# Tuning a minibinder against a PLAT domain-containing protein

The target was a PLAT domain-containing protein from Cellvibrionales, possibly a single domain of it. Its binding site lay mostly on β-strands, which offered backbone hydrogen bonds alongside hydrophobic and polar side chains.

Target sequence: MDKFLITSSSSNEQFIFSQRDGEFFRFEVVGEAIRATGKVSTYTDEFGIANLFTKVSELESTWDGAESWKSLEGEFEITLTCNSTGHVTIQVKLTQWNGGSEDWHIIVHLNTELGQLQKVAGEARAFFSA

Starting minibinder, 73 residues: MPRIRVEVRKRGLRSLELTDDKLRLVSNDGMIVELFPNDSGFYELYLDDDVPYRLVERDGEAFLEPDPRARRR

Computed backbone of the complex, before any changes:
């Protein structure tokens, strides 16, 4: 309930969703080379991230292309891709906008597996529904 | 192997601090990024220019230097 963690299958990297307060939550990446954090709004689509993970978990197979969710103001985007052997990449982009242009962004990736997606989706639903 | 890309414009930068073991960046909207020394080339860091940088450790201290071997774009 208080945290939603995604742990990499190939490294010590973790994505951490926490501190949910109304439409807001905190995203954090923690790894050997980077630690980063930012505040994210889910305004107008509170369950979008949980629905994204649920969608891909229900395929129970590889897929082509990317499945993504982006916050309304663009400060956060999460994108899921899958290769032909069932290795899943979760990409997160955090962006600071100034008018119509980016002042900052970071892009981080976390590797997981098809077999983990149902667990991740269940934990996402628990976090965003609380 | 995760790929990390960080691009920062001075306009969006509230603070930049290099300490003994990390580079800490804080954006104007409160995003916080800490980068730690890494010889493997895990990340591409751009600071207002098109040349990537890396954070390396020498004698227990962190240094920020251009990384001519990192792929551009």
């Amino acid at each position: 309930m208080d945290k939603f963690l995604i742990t990499s299958s190939s490294s010590n990297e973790q994505f951490i969703f926490s501190q949910r307060d109304g439409e807001f939550f905190r995203f954090e990446v923690v790894g050997e080379a980077i630690r980063a954090t930012g505040k994210v709004s889910t305004y107008t689509d509170e369950f979008g991230i949980a629905n994204l993970f649920t969608k891909v978990s229900e395929l129970e197979s590889t897929w082509d292309g990317a499945e993504s969710w982006k916050s309304l103001e663009g400060e956060f985007e999460i994108t899921l891709t899958c290769n032909s052997t069932g290795h899943v990449t979760i990409q997160v982009k955090l962006t600071q906008w100034n008018g119509g242009s980016e002042d900052w962004h970071i892009i981080v990736h976390l590797n997981t597996e098809l077999g983990q997606l149902q667990k991740v989706a269940g934990e996402a639903r628990a976090f965003f529904s609380a | 192997m995760p790929r990390i890309r960080v691009e920062v414009r001075k306009r969006g930068l509230r603070s930049l601090e290099l300490t003994d073991d990390k580079l800490r960046l804080v954006s104007n909207d409160g995003m916080i990024v800490e980068l730690f020394p890494n010889d493997s080339g895990f990340y591409e860091l751009y600071l207002d220019d098109d040349v990537p940088y890396r954070l390396v450790e020498r004698d227990g201290e962190a240094f920020l230097e251009p990384d001519p071997r990192a792929r551009r774009r």

The binder's first strand paired with the target's backbone from Asp103 to Ile107, while its fourth strand and the following loop paired with target Ala33 to Thr37. Its hydrophobic side chains covered target Ile34, Trp104 and Ile106.

Every structure and binding effect described here was computed, not measured. Each trial made substitutions in the parent, the best design so far, and they were carried forward only if predicted binding improved. Residues belong to the binder unless marked as the target's.

## Trial 1

With glutamate 7 to glutamine, leucine 13 to tyrosine and valine 33 to isoleucine, the binder was predicted to hold the target far more loosely. Leu13 and Val33 had both rested against target Trp104, with Val33 also reaching target Ile34, Ala36 and Ile106. Larger side chains may have crowded this patch, but the variant had no reliable pose to confirm it.

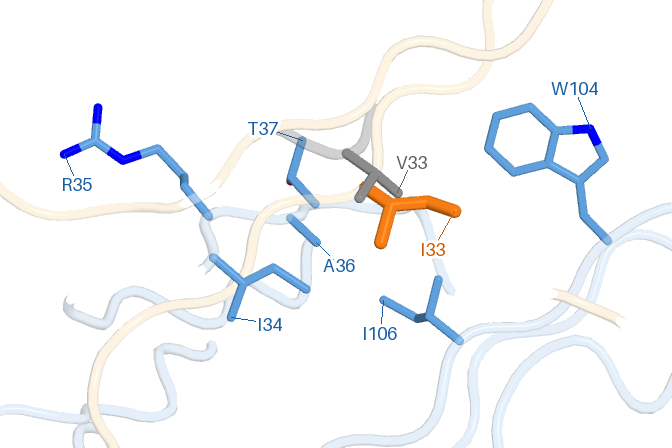
Valine 33 (gray) to isoleucine (orange), overlaid on the parent's pose, with target residues including Ile34, Trp104 and Ile106 in blue. Each close-up shows one of several predicted models, with close polar atoms joined by dashes; the discussion ignores those that don't recur across predictions.

## Trial 2

The variant with arginine 11 to histidine, leucine 25 to lysine and glutamate 34 to glutamine, set against the parent, was a much weaker predicted binder. It could not be placed with confidence. Histidine probably gave up Arg11's salt bridge to target Asp103, while lysine brought a charge where Leu25 had covered target Trp104.

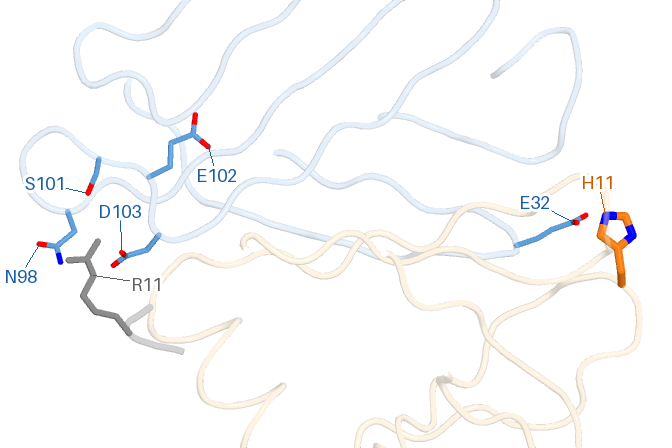
Arginine 11 to histidine, overlaid on the parent's pose, with target Asn98, Ser101 and Asp103.

## Trial 3

By the model's reckoning, arginine 5 to lysine, glutamate 7 to glutamine and leucine 13 to phenylalanine made a far weaker binder than the parent. Positions 5 and 7 had paired with target Ile107 and His105 through backbone atoms, which these substitutions retained. Phenylalanine may have fitted poorly against target Trp104, though no dependable pose emerged.

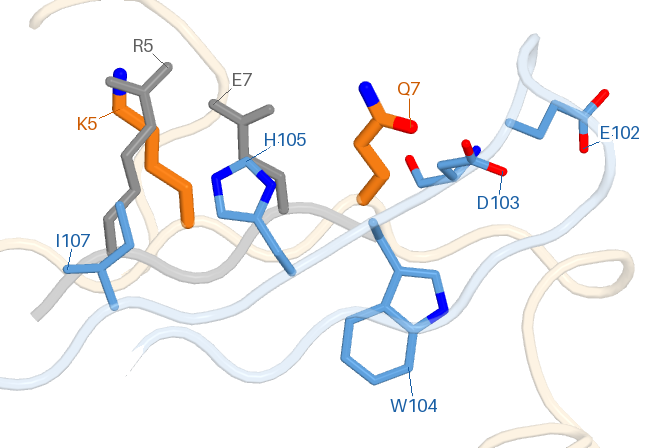
Glutamate 7 to glutamine and arginine 5 to lysine, with target His105 and Ile107.

## Trial 4

Once leucine 25 to histidine, phenylalanine 36 to histidine and asparagine 38 to aspartate were introduced, the predicted interaction was severely undermined. Leu25 had touched target Trp104, and the loop residues Phe36 and Asn38 had lain against target Ala33. More polar replacements plausibly suited these nonpolar surfaces less well, although the variant's placement was uncertain.

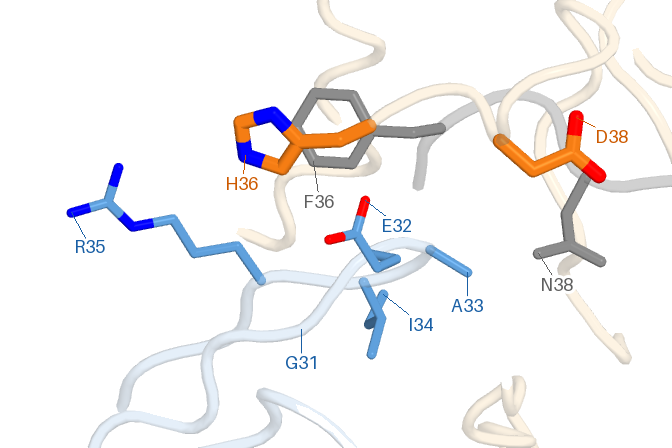
Phenylalanine 36 to histidine and asparagine 38 to aspartate, with target Glu32, Ala33 and Ile34.

## Trial 5

The consequence of arginine 3 to phenylalanine, valine 6 to isoleucine and valine 8 to phenylalanine was greatly weakened predicted binding. Each position kept its partner, respectively target His109, Ile106 and Trp104. Elsewhere, however, Leu13 and Leu25 came away from target Trp104, and Arg11 stopped packing against target Asp103. Added bulk, perhaps at position 8, may have displaced these neighbours.

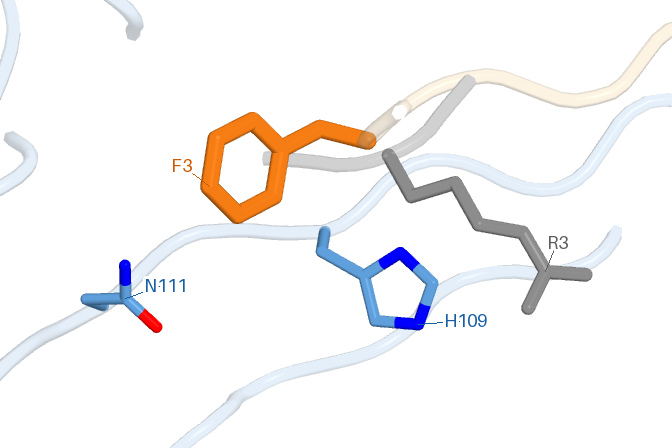
Arginine 3 to phenylalanine, with target His109 and Asn111.

## Trial 6

With isoleucine 4 to threonine, valine 26 to leucine and asparagine 38 to leucine, the modelled grip on the target was far looser. Ile4 had nestled against target Ile34 and Val108, a hydrophobic spot likely to disfavor the smaller, polar threonine. Val26 had only grazed target Trp104, and Asn38 had met target Ala33. The new contacts could not be trusted.

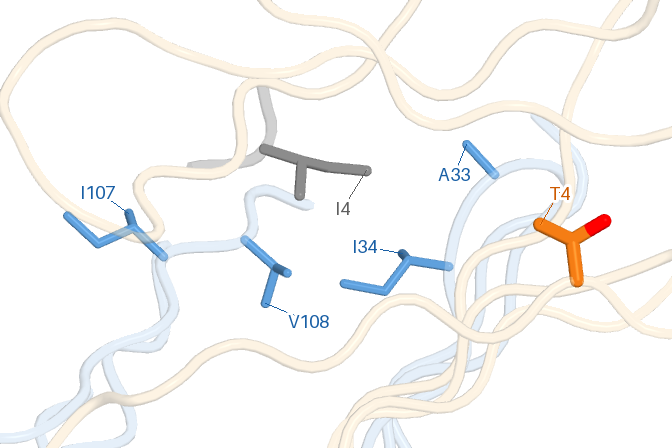
Isoleucine 4 to threonine, overlaid on the parent's pose, with target Ile34 and Val108.

## Trial 7

The variant with leucine 13 to glutamine, glutamate 34 to alanine and phenylalanine 36 to alanine, compared with the parent, was predicted to bind much more weakly. No convincing complex emerged. Glu34 had paired with target Arg35 through its backbone, while the other substitutions probably stripped hydrophobic cover from target Trp104, Ala33 and Ile34.

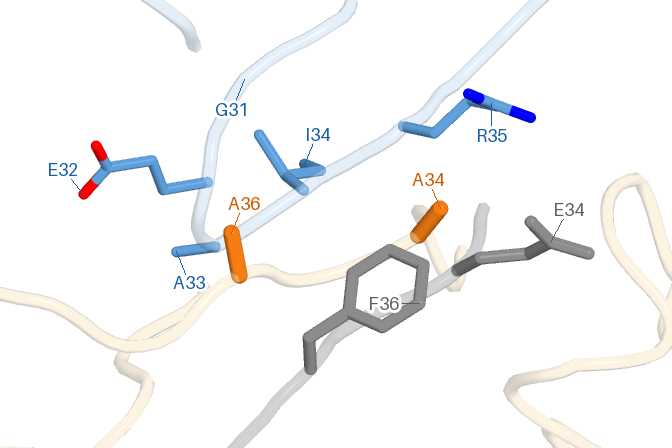
Phenylalanine 36 and glutamate 34 to alanine, overlaid on the parent's pose, with target Ala33, Ile34 and Arg35.

## Trial 8

By the model's reckoning, arginine 5 to glutamate, glutamate 7 to arginine and aspartate 29 to glycine made a stronger binder, which became the parent. Glu5 kept the backbone pairing with target Ile107, gained packing against target His105 and Ile107, and hydrogen-bonded to that histidine. Arg7 held target His105 as Glu7 had.

Gly29 retained a backbone bond to target Gln96 but no longer packed against it. Met31 gained contact with that glutamine, while Asn28 lost its bond to it. Glu5's added contacts offered a plausible explanation, but no substitution was tested alone.

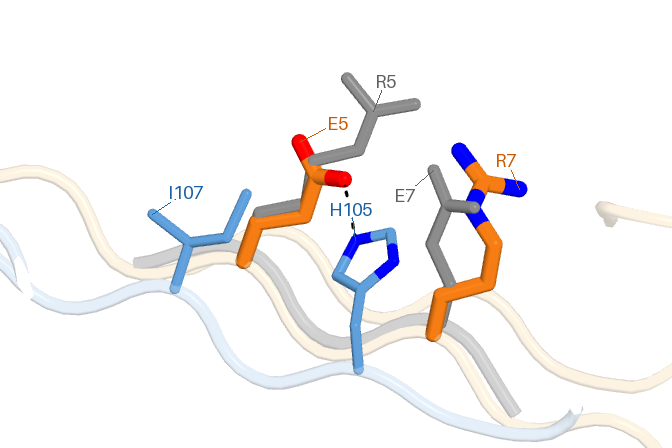
Arginine 5 to glutamate and glutamate 7 to arginine, with target His105 and Ile107.

## Trial 9

Once proline 2 to histidine, arginine 11 to asparagine and glycine 12 to methionine were made, the computed interaction was badly undermined. Pro2 had been peripheral, but Arg11 had formed a salt bridge with target Asp103, which neutral asparagine could not replace. Methionine may also have strained the loop where Gly12's backbone had bonded to target Trp104. The pose was unresolved.

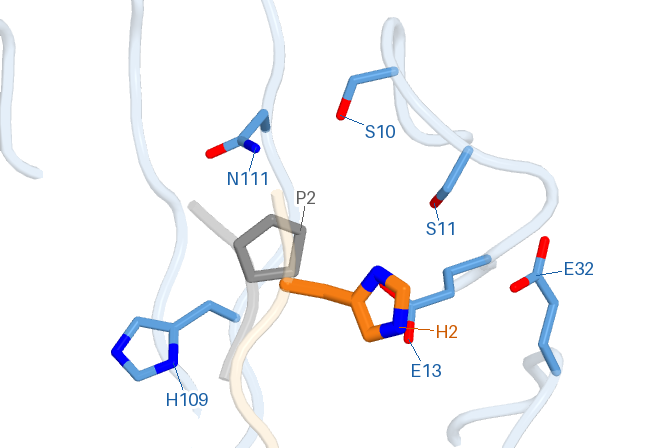
Proline 2 to histidine, with target Glu13, His109 and Asn111.

## Trial 10

Glutamate 5 to arginine, arginine 7 to glutamate and methionine 31 to leucine resulted in sharply weakened predicted binding. The reversions removed the glutamate that had bonded to target His105. Flexible Met31 had spanned target Leu94, Gln96, Trp104 and Ile106, a surface that branched leucine may have followed less well. No credible pose was available to check either idea.

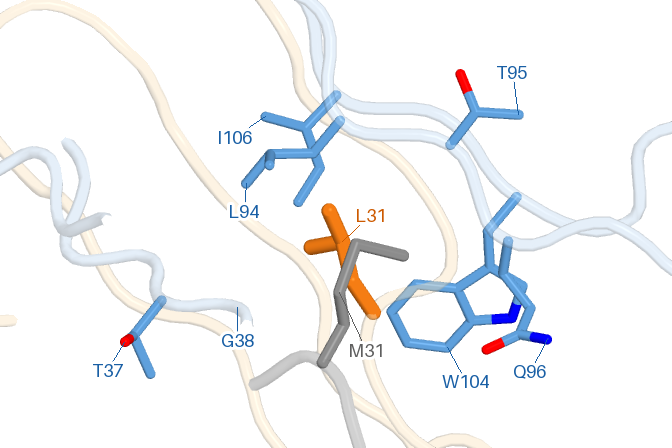
Methionine 31 to leucine, overlaid on the parent's pose, with target Leu94, Gln96, Trp104 and Ile106.

## Trial 11

With isoleucine 32 to alanine, leucine 35 to phenylalanine and phenylalanine 36 to methionine, the design was expected to bind far more loosely. Backbone pairing survived, but Ala32 lost packing against target Thr37, Phe35 only skimmed target Ile34, and Met36 no longer packed there. Asn38 and Tyr43 also left target Ala33, and Gly12 lost its bond to target Trp104. Strand pairing apparently needed side-chain support.

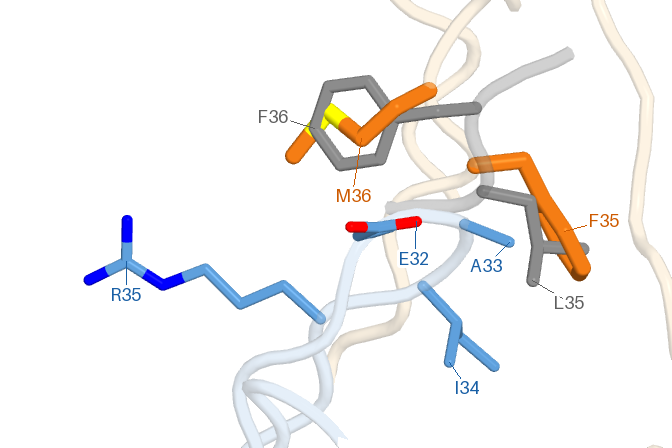
Phenylalanine 36 to methionine and leucine 35 to phenylalanine, with target Ala33 and Ile34.

## Trial 12

The variant with phenylalanine 42 to proline, glutamate 61 to arginine and phenylalanine 63 to valine, set against the parent, was a stronger predicted binder and replaced it. Pro42 settled against target Ala33, which Phe42 had hardly reached, while Asn38 lost its contact there. Proline may have stiffened the loop usefully. Positions 61 and 63, on the seventh strand, made no lasting target contact, so any contribution from them went unexplained.

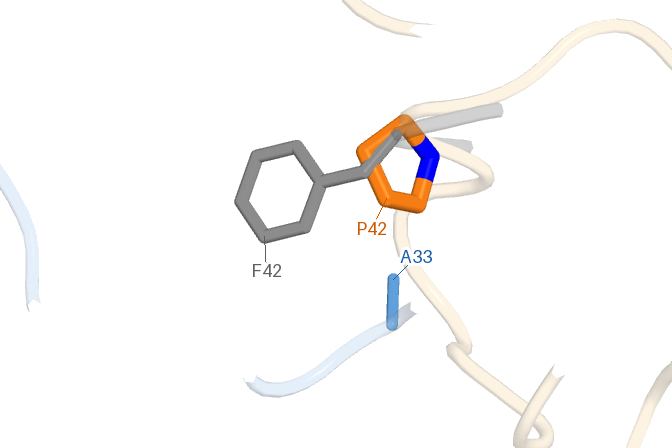
Phenylalanine 42 to proline, with target Ala33.

## Trial 13

In the model's estimate, valine 6 to arginine, valine 8 to threonine and leucine 35 to aspartate made a much weaker binder than the parent. Val6 had sat near target Ile106, Val8 against target Trp104, and Leu35 against target Ile34. Burying charged or polar groups there was probably costly, and no reliable pose was found.

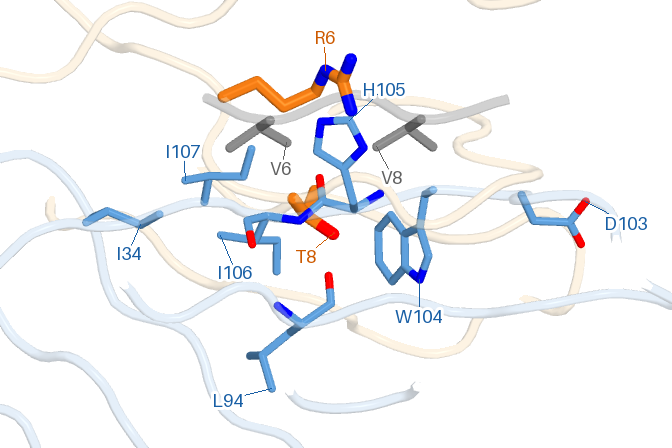
Valine 8 to threonine and valine 6 to arginine, overlaid on the parent's pose, with target Ile34, Trp104 and Ile106.

## Trial 14

Once proline 2 to valine, isoleucine 32 to threonine and leucine 35 to histidine were introduced, the predicted interaction was greatly undermined. Pro2 had merely brushed target His109, whereas Ile32 and Leu35 had leaned on target Thr37 and Ile34. A more polar fourth strand may have packed less well, though the variant's position remained uncertain.

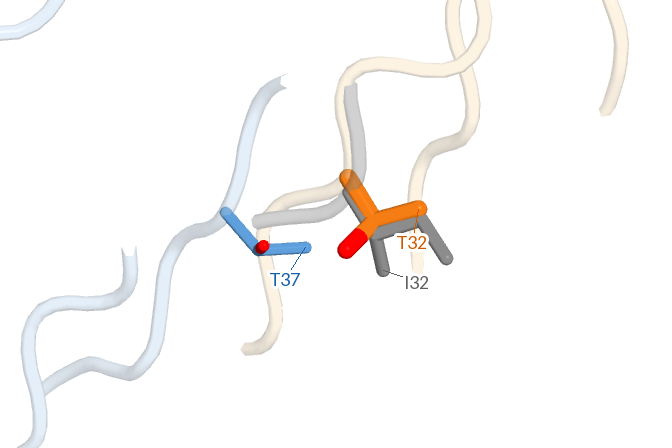
Isoleucine 32 to threonine, with target Thr37.

## Trial 15

The consequence of glutamate 5 to arginine, glycine 29 to serine and methionine 31 to phenylalanine was roughly preserved predicted binding, so the parent stayed. Arg5 kept its packing but lacked the hydrogen bond to target His105. Ser29 added a hydrogen bond and packing with target Gln96, Phe31 extended its reach to target Gly38 and Ile106, and Arg7 gained a salt bridge to target Glu102. Gains and losses may have cancelled.

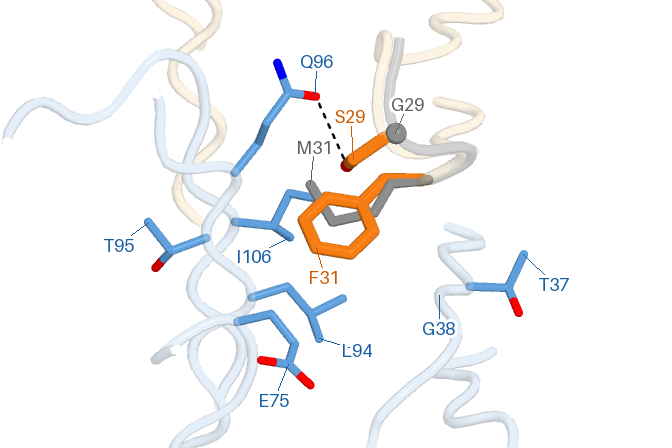
Methionine 31 to phenylalanine and glycine 29 to serine, with target Gly38, Leu94, Gln96 and Ile106.

## Trial 16

With asparagine 28 to leucine, tyrosine 43 to alanine and arginine 69 to glutamate, the design was predicted to bind more tightly and became the parent. Local contacts did not explain this: position 28 still only grazed target Gln96, Ala43 largely withdrew from target Ala33, and position 69 had no stable partner. Elsewhere, Val6 gained packing with target Ile106, Val33 with target Ala36, and Arg9's backbone bonded to target Trp104. The loop substitutions may have let the strands seat better.

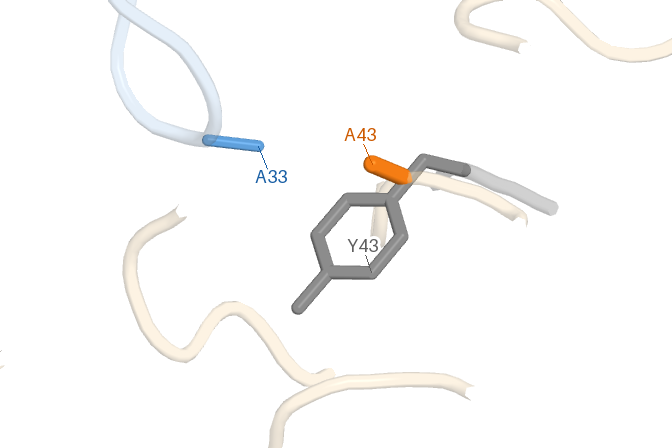
Tyrosine 43 to alanine, with target Ala33.

## Trial 17

The variant with methionine 1 to glycine, arginine 7 to phenylalanine and leucine 35 to lysine, beside the parent, was a far weaker computed binder. Phe7 added packing with target Glu102 and Trp104, and Lys35 bonded to target Ala33's backbone while still touching target Ile34. However, Gly1 lost methionine's hold on target Ile107 and His109, and the contacts just gained by Val6, Arg9 and Val33 disappeared. These losses, or a charge beside target Ile34, may have outweighed the additions.

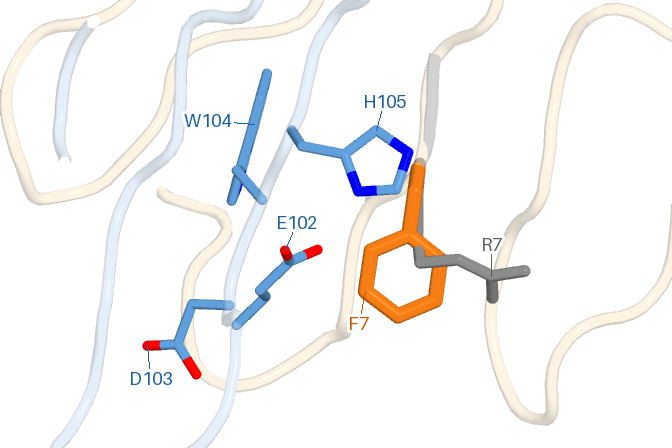
Arginine 7 to phenylalanine, with target Glu102, Trp104 and His105.

## Trial 18

By the model's reckoning, arginine 3 to glutamate, glutamate 34 to lysine and asparagine 38 to serine made a far weaker binder than the parent. Arg3 and Glu34 had used their backbones to bond with target His109 and Arg35, and Asn38 had touched target Ala33. Lys34 might have repelled target Arg35, but without a trustworthy pose the cause stayed open.

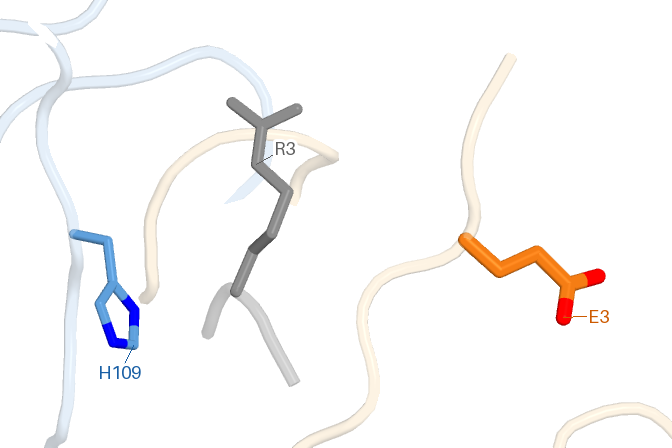
Arginine 3 to glutamate, overlaid on the parent's pose, with target His109.

## Trial 19

Once glutamate 5 to arginine, phenylalanine 36 to proline and alanine 43 to serine were made, the modelled interaction was severely undermined. Arg5 again lacked the bond to target His105, and Ser43 made no lasting contact. Pro36, which has no amide hydrogen, lost backbone pairing with target Ala33 and packing against target Ile34. Met31, Val33 and Asn38 also shed contacts. Since Arg5 had been tolerated in trial 15, albeit in different company, proline seemed the likelier cause.

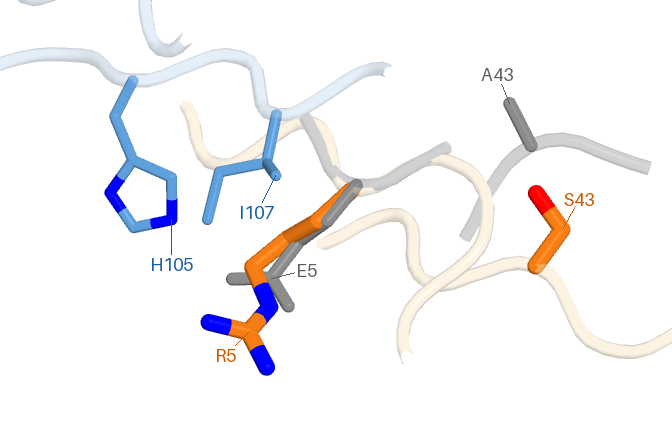
Glutamate 5 to arginine and alanine 43 to serine, with target His105 and Ile107.

## The final design

The best design came from trial 16 and combined the substitutions of trials 8, 12 and 16. It was predicted to bind far better than the start, with a confidently modelled interface.

Final sequence: MPRIEVRVRKRGLRSLELTDDKLRLVSLGGMIVELFPNDSGPAELYLDDDVPYRLVERDGRAVLEPDPEARRR

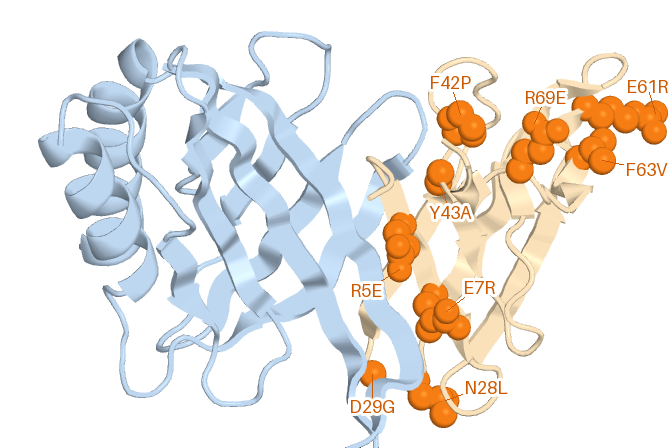
The final complex, with the target pale blue, the binder pale orange and side chains that differ from the start as orange spheres.

## What this target wants from a binder

The predictions favored two binder strands paired with the target's backbone and supported by aliphatic side chains. Val8, Leu13, Leu25, Met31 and Val33 surrounded target Trp104, Val6 met target Ile106, and Ile4 and Leu35 covered target Ile34. Ile32 packed against target Thr37, while aromatic Phe36 supplied both packing and a backbone bond at target Ala33.

Around that core, the favored design placed Arg11 by target Asp103, Glu5 and Arg7 along target His105, and small residues at 27 and 29 by target Gln96. It also carried compact Pro42 and Ala43 near target Ala33. Phenylalanine was tolerated at 31 alongside Ser29 and Arg5.

Because substitutions came in groups, preferences at single positions remained inferences. Overall, the predictions argued against polar or charged residues in the hydrophobic patch, aromatic rings at 8, 13 or 35, removal of Arg11, and replacement of Phe36, including by a proline that interrupts its backbone pairing.